The target, a transcriptional repressor or one domain of it: MIGENIKTLRTFLDLTQEEFAKQVNLERNTIALVERNKRNLSDKSINLICTRFNVNKDWLNKNKGNMFLETISDNHISFLMGQLDQSENEELIKQIFYKLCKLDSKYLNIIDEILDTWK

The starting minibinder: SLEIYDEFIDYLKEIISLLRELRRKTREKAKKGIDREKNKRIIAFLSSMISMLQRMAIAARELKKKKQ

Folding the sequences together gives this model.
Amino acid sequence: MIGENIKTLRTFLDLTQEEFAKQVNLERNTIALVERNKRNLSDKSINLICTRFNVNKDWLNKNKGNMFLETISDNHISFLMGQLDQSENEELIKQIFYKLCKLDSKYLNIIDEILDTWK
Amino acid sequence: SLEIYDEFIDYLKEIISLLRELRRKTREKAKKGIDREKNKRIIAFLSSMISMLQRMAIAARELKKKKQ
């Protein structure tokens, strides 16, 4: 049921119901009812959740596949780049960025092999 | 060689450790009320990245076992 998967996603992300609701333009009470399987989410809300958190829609709706889409996306890289200019954590973010870039160049064959197992 | 799988897994663990540290610091800022909603979104993105890398490490271990 989608309510169970919404709760699983939310708790994995370490968000309260209120925090989760705000990030996807819903009320806390709506999330609470959805998690108890007492209210359905609209397709618009489902799509927003999936886009905002990089969630696999088939997992969310049908419990098929993994919770998250399985690629390092441009969104993840762009997100880190946006943090470089504004953070007391600049050195930490630079280390993460360097390691992610090296990951793609050094371990491409292993990454491709893994992606094949995920379809 | 099978050593490359162990190297890859250790490399992923290094990235995961750094992401967890960034997430911890971001949680501290959110608890203080500093840009709370923005920092909660950052925590969500970091959690997504950590999950993806953890699954890659698991998959690499399974691939190594198949090749032994």
């Amino acid at each position: 049921m989608i309510g169970e998967n919404i709760k699983t996603l939310r708790t994995f992300l370490d968000l309260t119901q209120e925090e989760f609701a705000k990030q996807v333009n819903l009320e806390r009470n709506t999330i609470a009812l959805v998690e108890r399987n007492k209210r359905n989410l609209s397709d618009k809300s489902i799509n927003l959740i999936c886009t905002r958190f990089n969630v696999n829609k088939d997992w969310l709706n049908k419990n098929k596949g993994n919770m998250f889409l399985e690629t390092i996306s441009d969104n993840h890289i762009s997100f880190l780049m946006g943090q470089l200019d504004q953070s007391e954590n600049e050195e930490l973010i630079k280390q993460i960025f360097y390691k992610l870039c090296k990951l793609d160049s050094k371990y491409l064959n292993i990454i491709d092999e893994i992606l094949d197992t995920w379809k | 060689s099978l050593e490359i799988y162990d190297e890859f897994i250790d490399y992923l663990k290094e990235i995961i450790s750094l992401l967890r540290e960034l997430r911890r610091k971001t949680r501290e800022k959110a608890k203080k009320g500093i840009d709370r909603e923005k920092n909660k979104r950052i925590i969500a993105f970091l959690s997504s990245m950590i999950s993806m890398l953890q699954r890659m490490a698991i998959a690499a271990r399974e691939l190594k076992k198949k090749k032994q």

The binder has two helices. Helix 1 lays F8, Y11, I15, L18 and L22 along a largely hydrophobic target surface running from N89 to I114. Helix 2 reaches target L13, H76, F79 and W118, and salt bridges flank the interface. All structures and binding effects here are predictions, not measurements, and may be mistaken.

The first mutant, F8->W with K40->H, is a far poorer predicted binder than the start. F8 sits among target L103, Y107, I110, I111 and I114, while K40 pairs with target E19. An oversized indole or the missing charge could be responsible, but the mutant cannot be placed reliably.

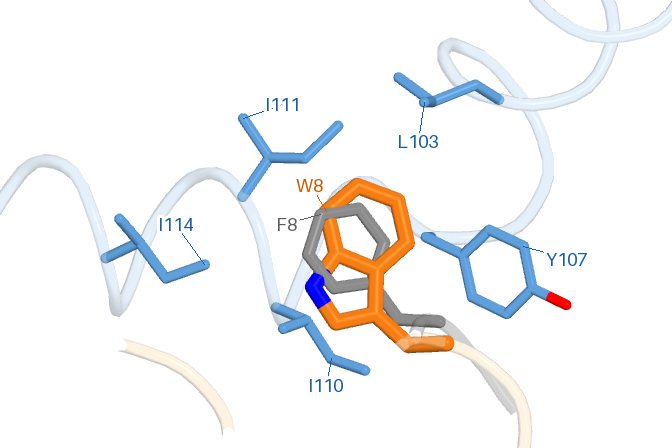
F8->W, with the old side chain gray, the new one orange, and target L103, Y107, I110, I111 and I114 blue. Dashes in these pictures mark polar contacts in a single prediction; the text follows the consensus of the predictions, so the two can differ.

Combining F8->L, K25->R and S48->P is predicted to be neutral, so the start remains the current lead. L8 reaches only target Y107 and I110, R25 hydrogen-bonds to target N89, and P48 stays against target F68. Gains and losses may cancel.

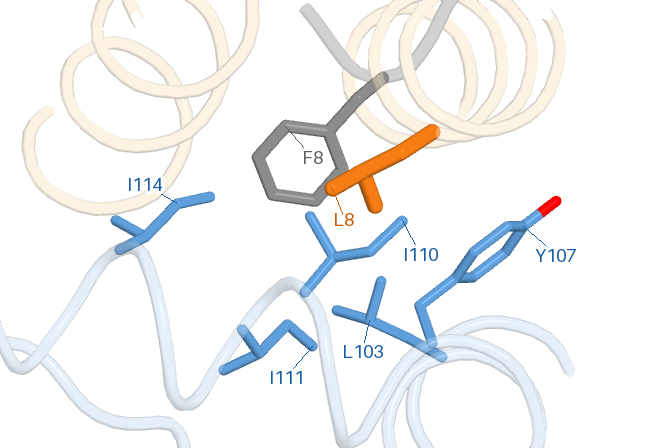
F8->L among target L103, Y107, I110, I111 and I114.

Y11->L with A59->T is predicted to boost binding and becomes the current lead. Leucine gives up a hydrogen bond to the target K99 backbone but keeps the same packing partners. On helix 2, threonine retains alanine's contact with target I114, adds T117 and hydrogen-bonds to W118. Its methyl and hydroxyl plausibly suit this partly polar patch, though neither replacement is tested alone.

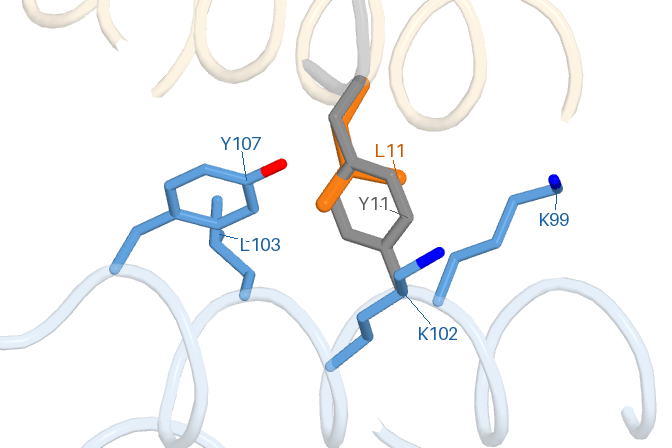
Y11->L beside target K99, K102, L103 and Y107.

L11->Y plus M52->F is predicted to diminish binding. Tyrosine regains its backbone hydrogen bond, and F52 meets target E70, T71, I72 and W118, where methionine made only glancing contact. Binder E14 stops packing against target K99, but the contacts offer no clear explanation.

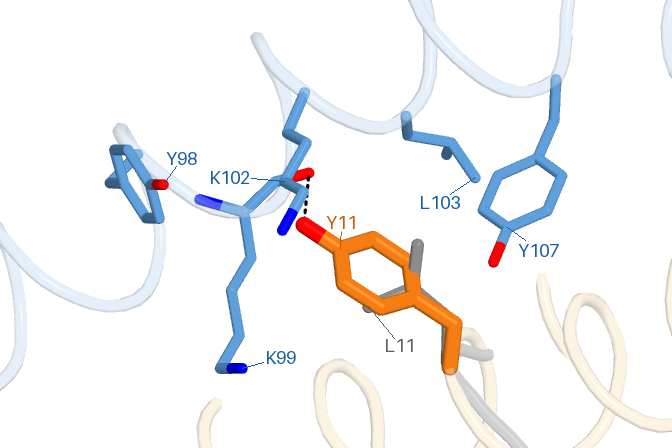
L11->Y near target Y98, K99, K102, L103 and Y107.

Together, I15->L, M56->Q and L63->F are predicted to destabilize the complex severely. L15 trades target K99 and L103 for I96, and Q56 leaves target I111 and W118 to bond with the E70 backbone. F63 gains target T117, while binder T59 loses both T117 and its bond to W118. A polar amide may fit this hydrophobic region badly.

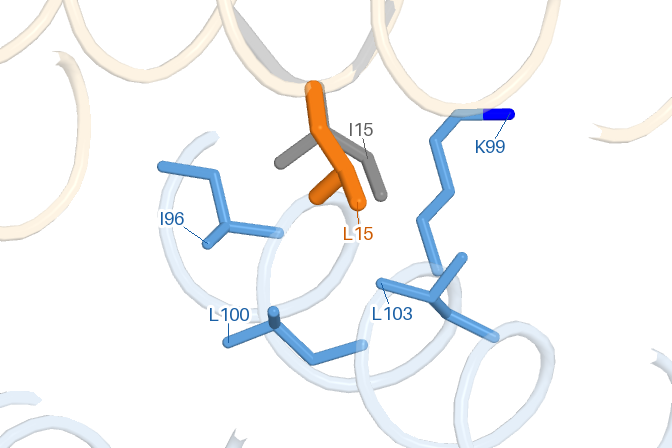
I15->L against target I96, K99, L100 and L103.

The mutant carrying L18->R, L22->N and F45->L is a much poorer predicted binder, with no dependable bound model. The original leucines cover target L92 and I96, and F45 rests on target H76 and F79. Putting charged and polar groups on the leucines' greasy patch is a likely cost.

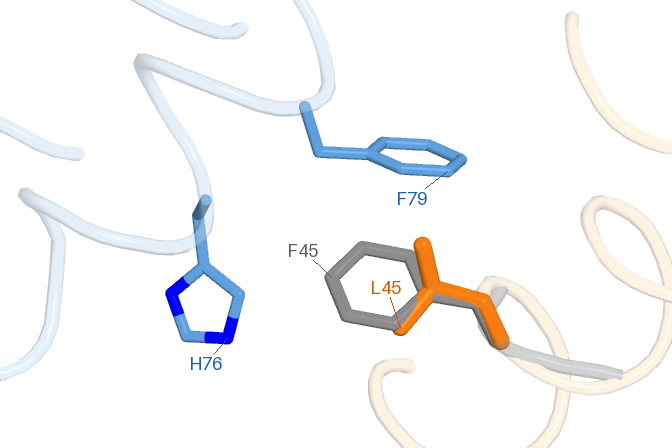
F45->L, overlaid on the earlier pose, by target H76 and F79.

Pairing F45->I with T59->A is predicted to be deleterious. Isoleucine still touches target H76 and F79, whereas alanine gives up target T117 and the hydrogen bond to W118. That suggests the threonine matters, without isolating it.

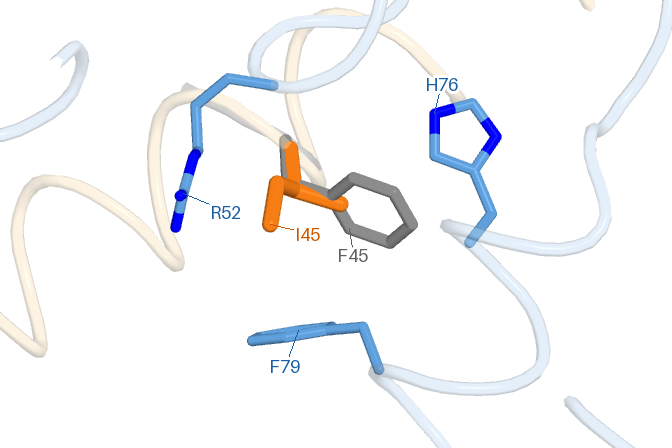
F45->I near target R52, H76 and F79.

E14->S, L19->F and K67->P are predicted to diminish binding sharply. The salt bridges from E14 to target K99 and from K67 to target E113 both disappear, and F19 merely keeps leucine's contact with target I96. Losing the charge pairs probably hurts, and proline may also fray the helix end.

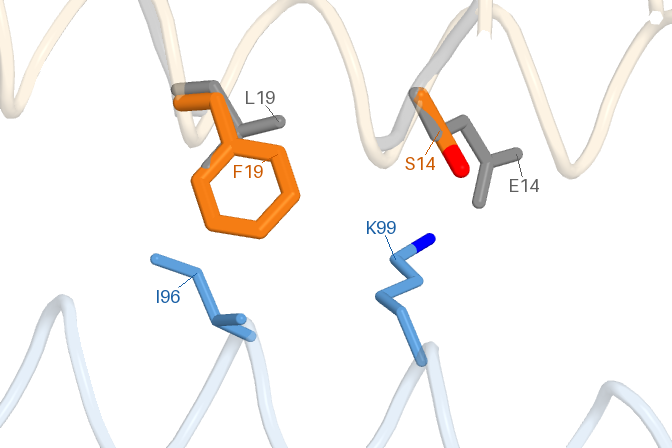
E14->S and L19->F with target I96 and K99.

With Y5->L and K38->L, the design is a far poorer predicted binder. L5 still meets target I110 but has no hydroxyl to offer E113, and binder E7 loses its hydrogen bond to target Y107. New packing between L38 and target Q83 apparently cannot compensate.

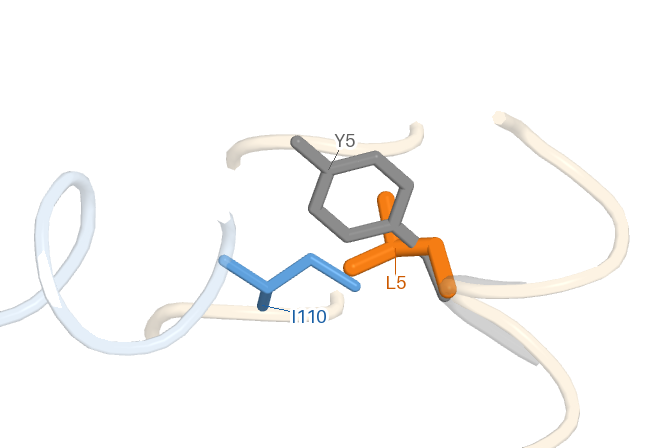
Y5->L next to target I110.

The combination of F8->I, L18->A and L22->Y is predicted to be strongly deleterious. No trustworthy docked arrangement emerges, so only the old contacts offer clues. Smaller residues at 8 and 18 would cover less of the target around I110 and I96, and tyrosine might crowd target L92.

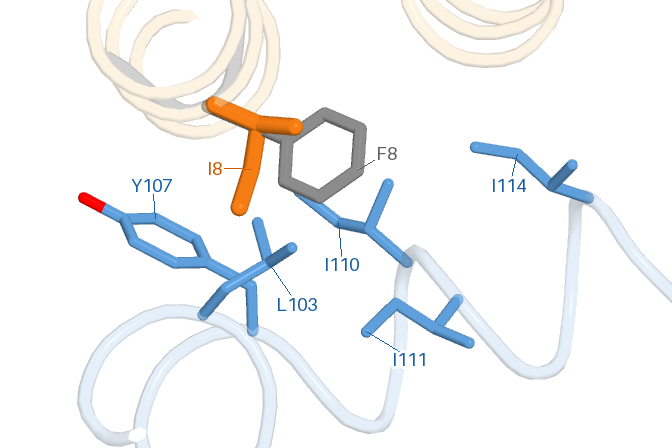
F8->I, overlaid on the earlier pose, amid target L103, Y107, I110, I111 and I114.

F8->W with I15->R is predicted to destabilize the complex greatly, and its position on the target is again uncertain. I15 normally lies against target K99, L100 and L103, so arginine would bring a positive charge beside a lysine and two leucines. Both W8 mutants fare badly, though each has a second suspect.

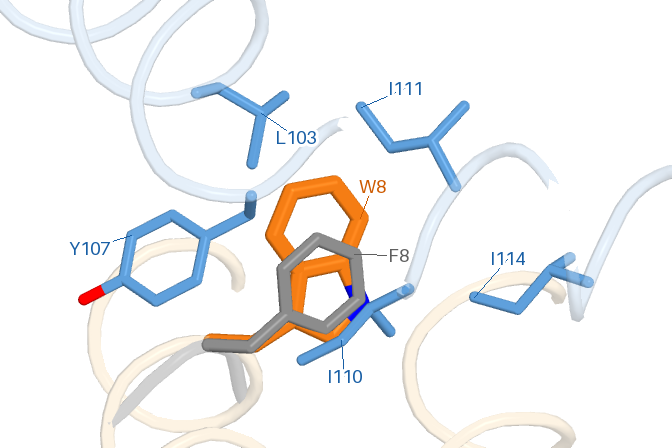
F8->W, overlaid on the earlier pose, facing target L103, Y107, I110, I111 and I114.

L12->I, K40->E and S51->A give a better predicted binder, and all three pass into the current lead. I12 keeps the contact with target L103. K40 has no persistent partner by this stage, whereas E40 forms a salt bridge with target K22 and hydrogen-bonds to Q23. A51 nestles against target F12, L13 and F68, a nonpolar cluster that serine did not hold. Binder R20 and R23 also pair with target D14, so the credit may be shared.

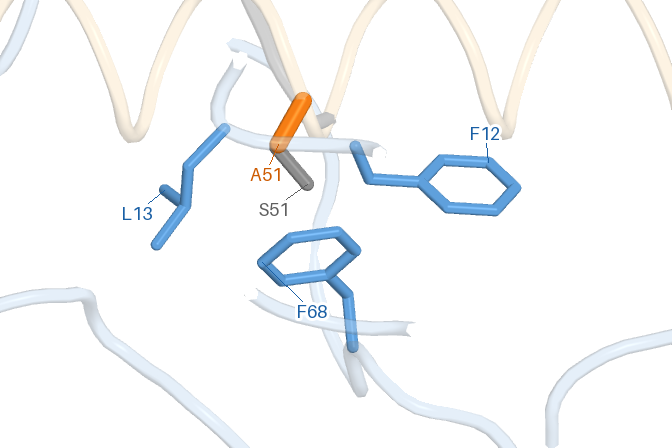
S51->A against target F12, L13 and F68.

S48->L plus M52->T is predicted to diminish binding greatly. Leucine cannot reproduce serine's hydrogen bond to the target F53 backbone. Methionine spans target F68, E70, T71, I72 and H76, while threonine meets only I72 and W118 and is probably too short for this broad surface.

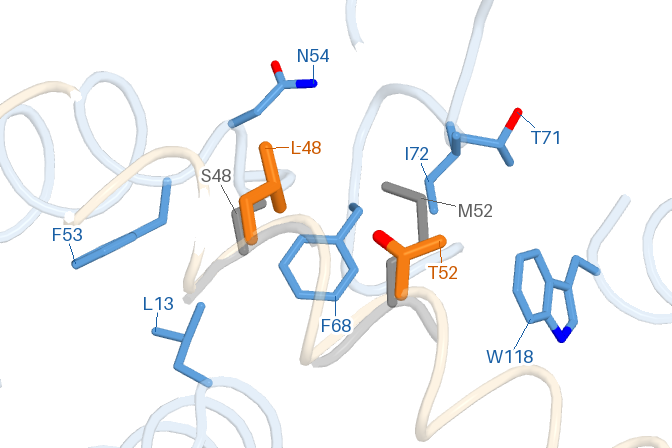
S48->L and M52->T around target F53, F68, T71, I72 and W118.

L11->Y with F45->I is predicted to be neutral and is not carried forward. Y11 again bonds to the target K99 backbone, while I45 keeps target F79 but loses H76. This hints that their earlier companions, M52->F and T59->A, caused those setbacks, although the background now differs.

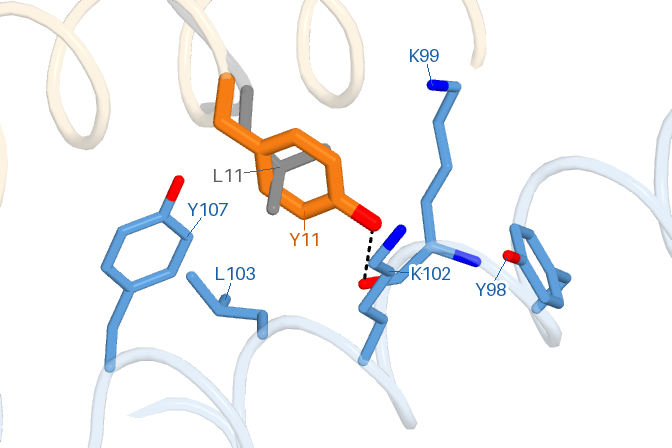
L11->Y alongside target Y98, K99, K102, L103 and Y107.

Making L11->I and R23->L yields a much poorer predicted binder. The beta-branched I11 loses target K99. L23 gives up arginine's salt bridge to target D14 and its hydrogen bonds to the L13 and D14 backbone, a polar anchor that a hydrocarbon side chain cannot supply. Either loss could contribute.

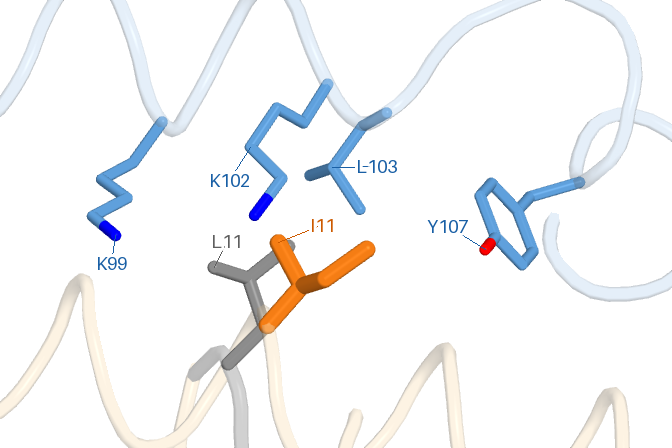
L11->I beside target K99, K102, L103 and Y107.

K25->E with I50->A is predicted to be beneficial, and this mutant becomes the current lead. Both positions are peripheral: residue 25 grazes target N89 before and after, and alanine drops a faint contact with target F12. The contacts do not explain the gain.

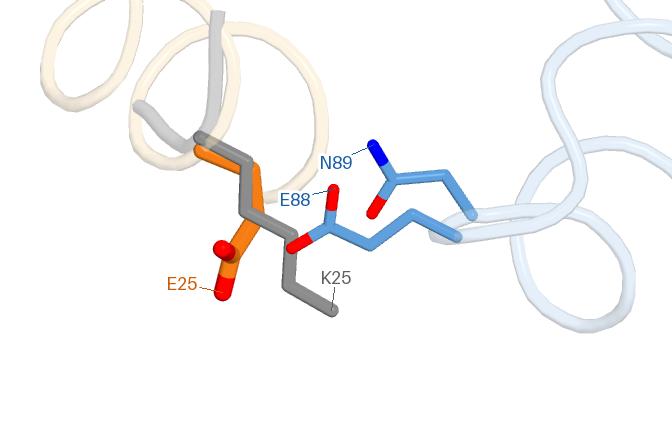
K25->E near target E88 and N89.

E40->Y, A51->M and M56->Y are predicted to destabilize the complex substantially. Y40 abandons target K22 and Q23 for E19, M51 swaps target L13 for M67, and Y56 loses target T71. Binder R23 also loses its bonds to the target backbone, as though the added bulk shifts the fit.

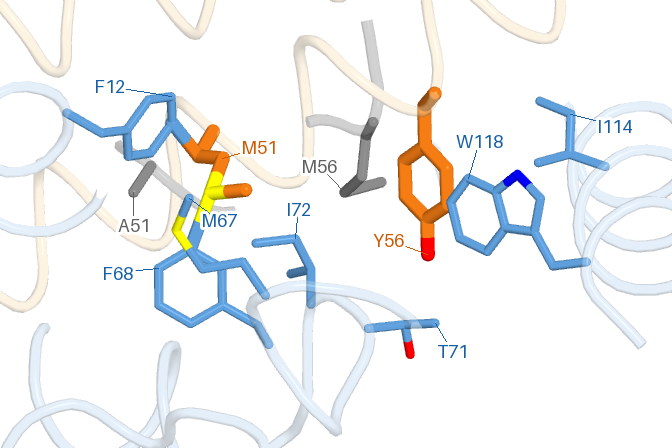
A51->M and M56->Y with target F12, M67, F68, T71, I114 and W118.

I4->M, K38->Y and K67->I are predicted to be highly deleterious. M4 keeps target Y107 but loses I110, and I67 cannot pair with target E113. A new hydrogen bond from Y38 to target Q83 seems too little in return.

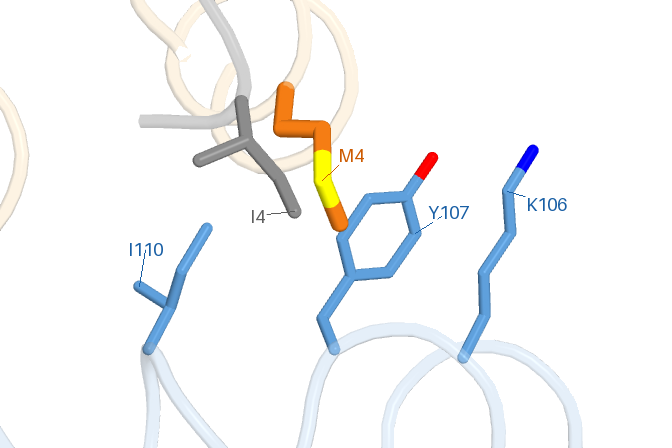
I4->M by target K106, Y107 and I110.

The best design overall, a far better predicted binder than the start, carries Y11->L, L12->I, K25->E, K40->E, I50->A, S51->A and A59->T: SLEIYDEFIDLIKEIISLLRELRRETREKAKKGIDREKNERIIAFLSSMAAMLQRMAITARELKKKKQ

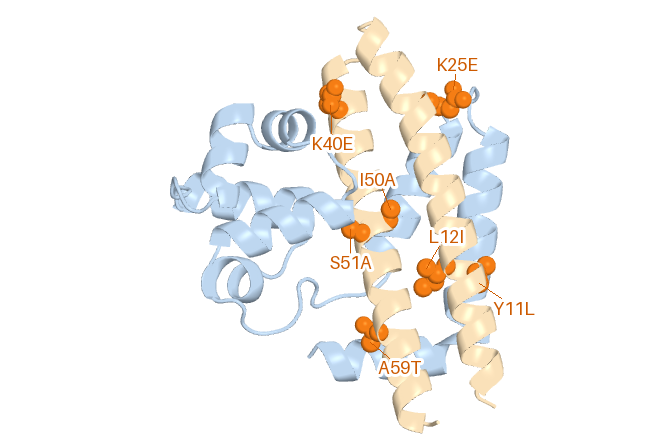
The final complex, with the target pale blue, the binder pale orange and side chains that differ from the start as orange spheres.

For this target, the predictions favor a continuous hydrophobic face on binder helix 1: I4, F8, L11, I15, L18 and L22. There is some latitude, since L8 and Y11 each appear in a neutral mutant. On helix 2 they favor a small alanine at 51, flexible methionines at 52 and 56, a hydrophobe at 45, and hydroxyls at 48 and 59 for target F53 and W118.

Around that core, they favor matched polar partners: binder Y5 and K67 with target E113, binder E14 with target K99, binder R23 with target D14, and binder E40 with target K22 and Q23. They disfavor stripping those partners, putting polar or charged residues at binder 15, 18, 22 or 56, and adding bulk at 8, 51 or 56. Every mutant combines replacements, so these preferences for individual positions remain inferences.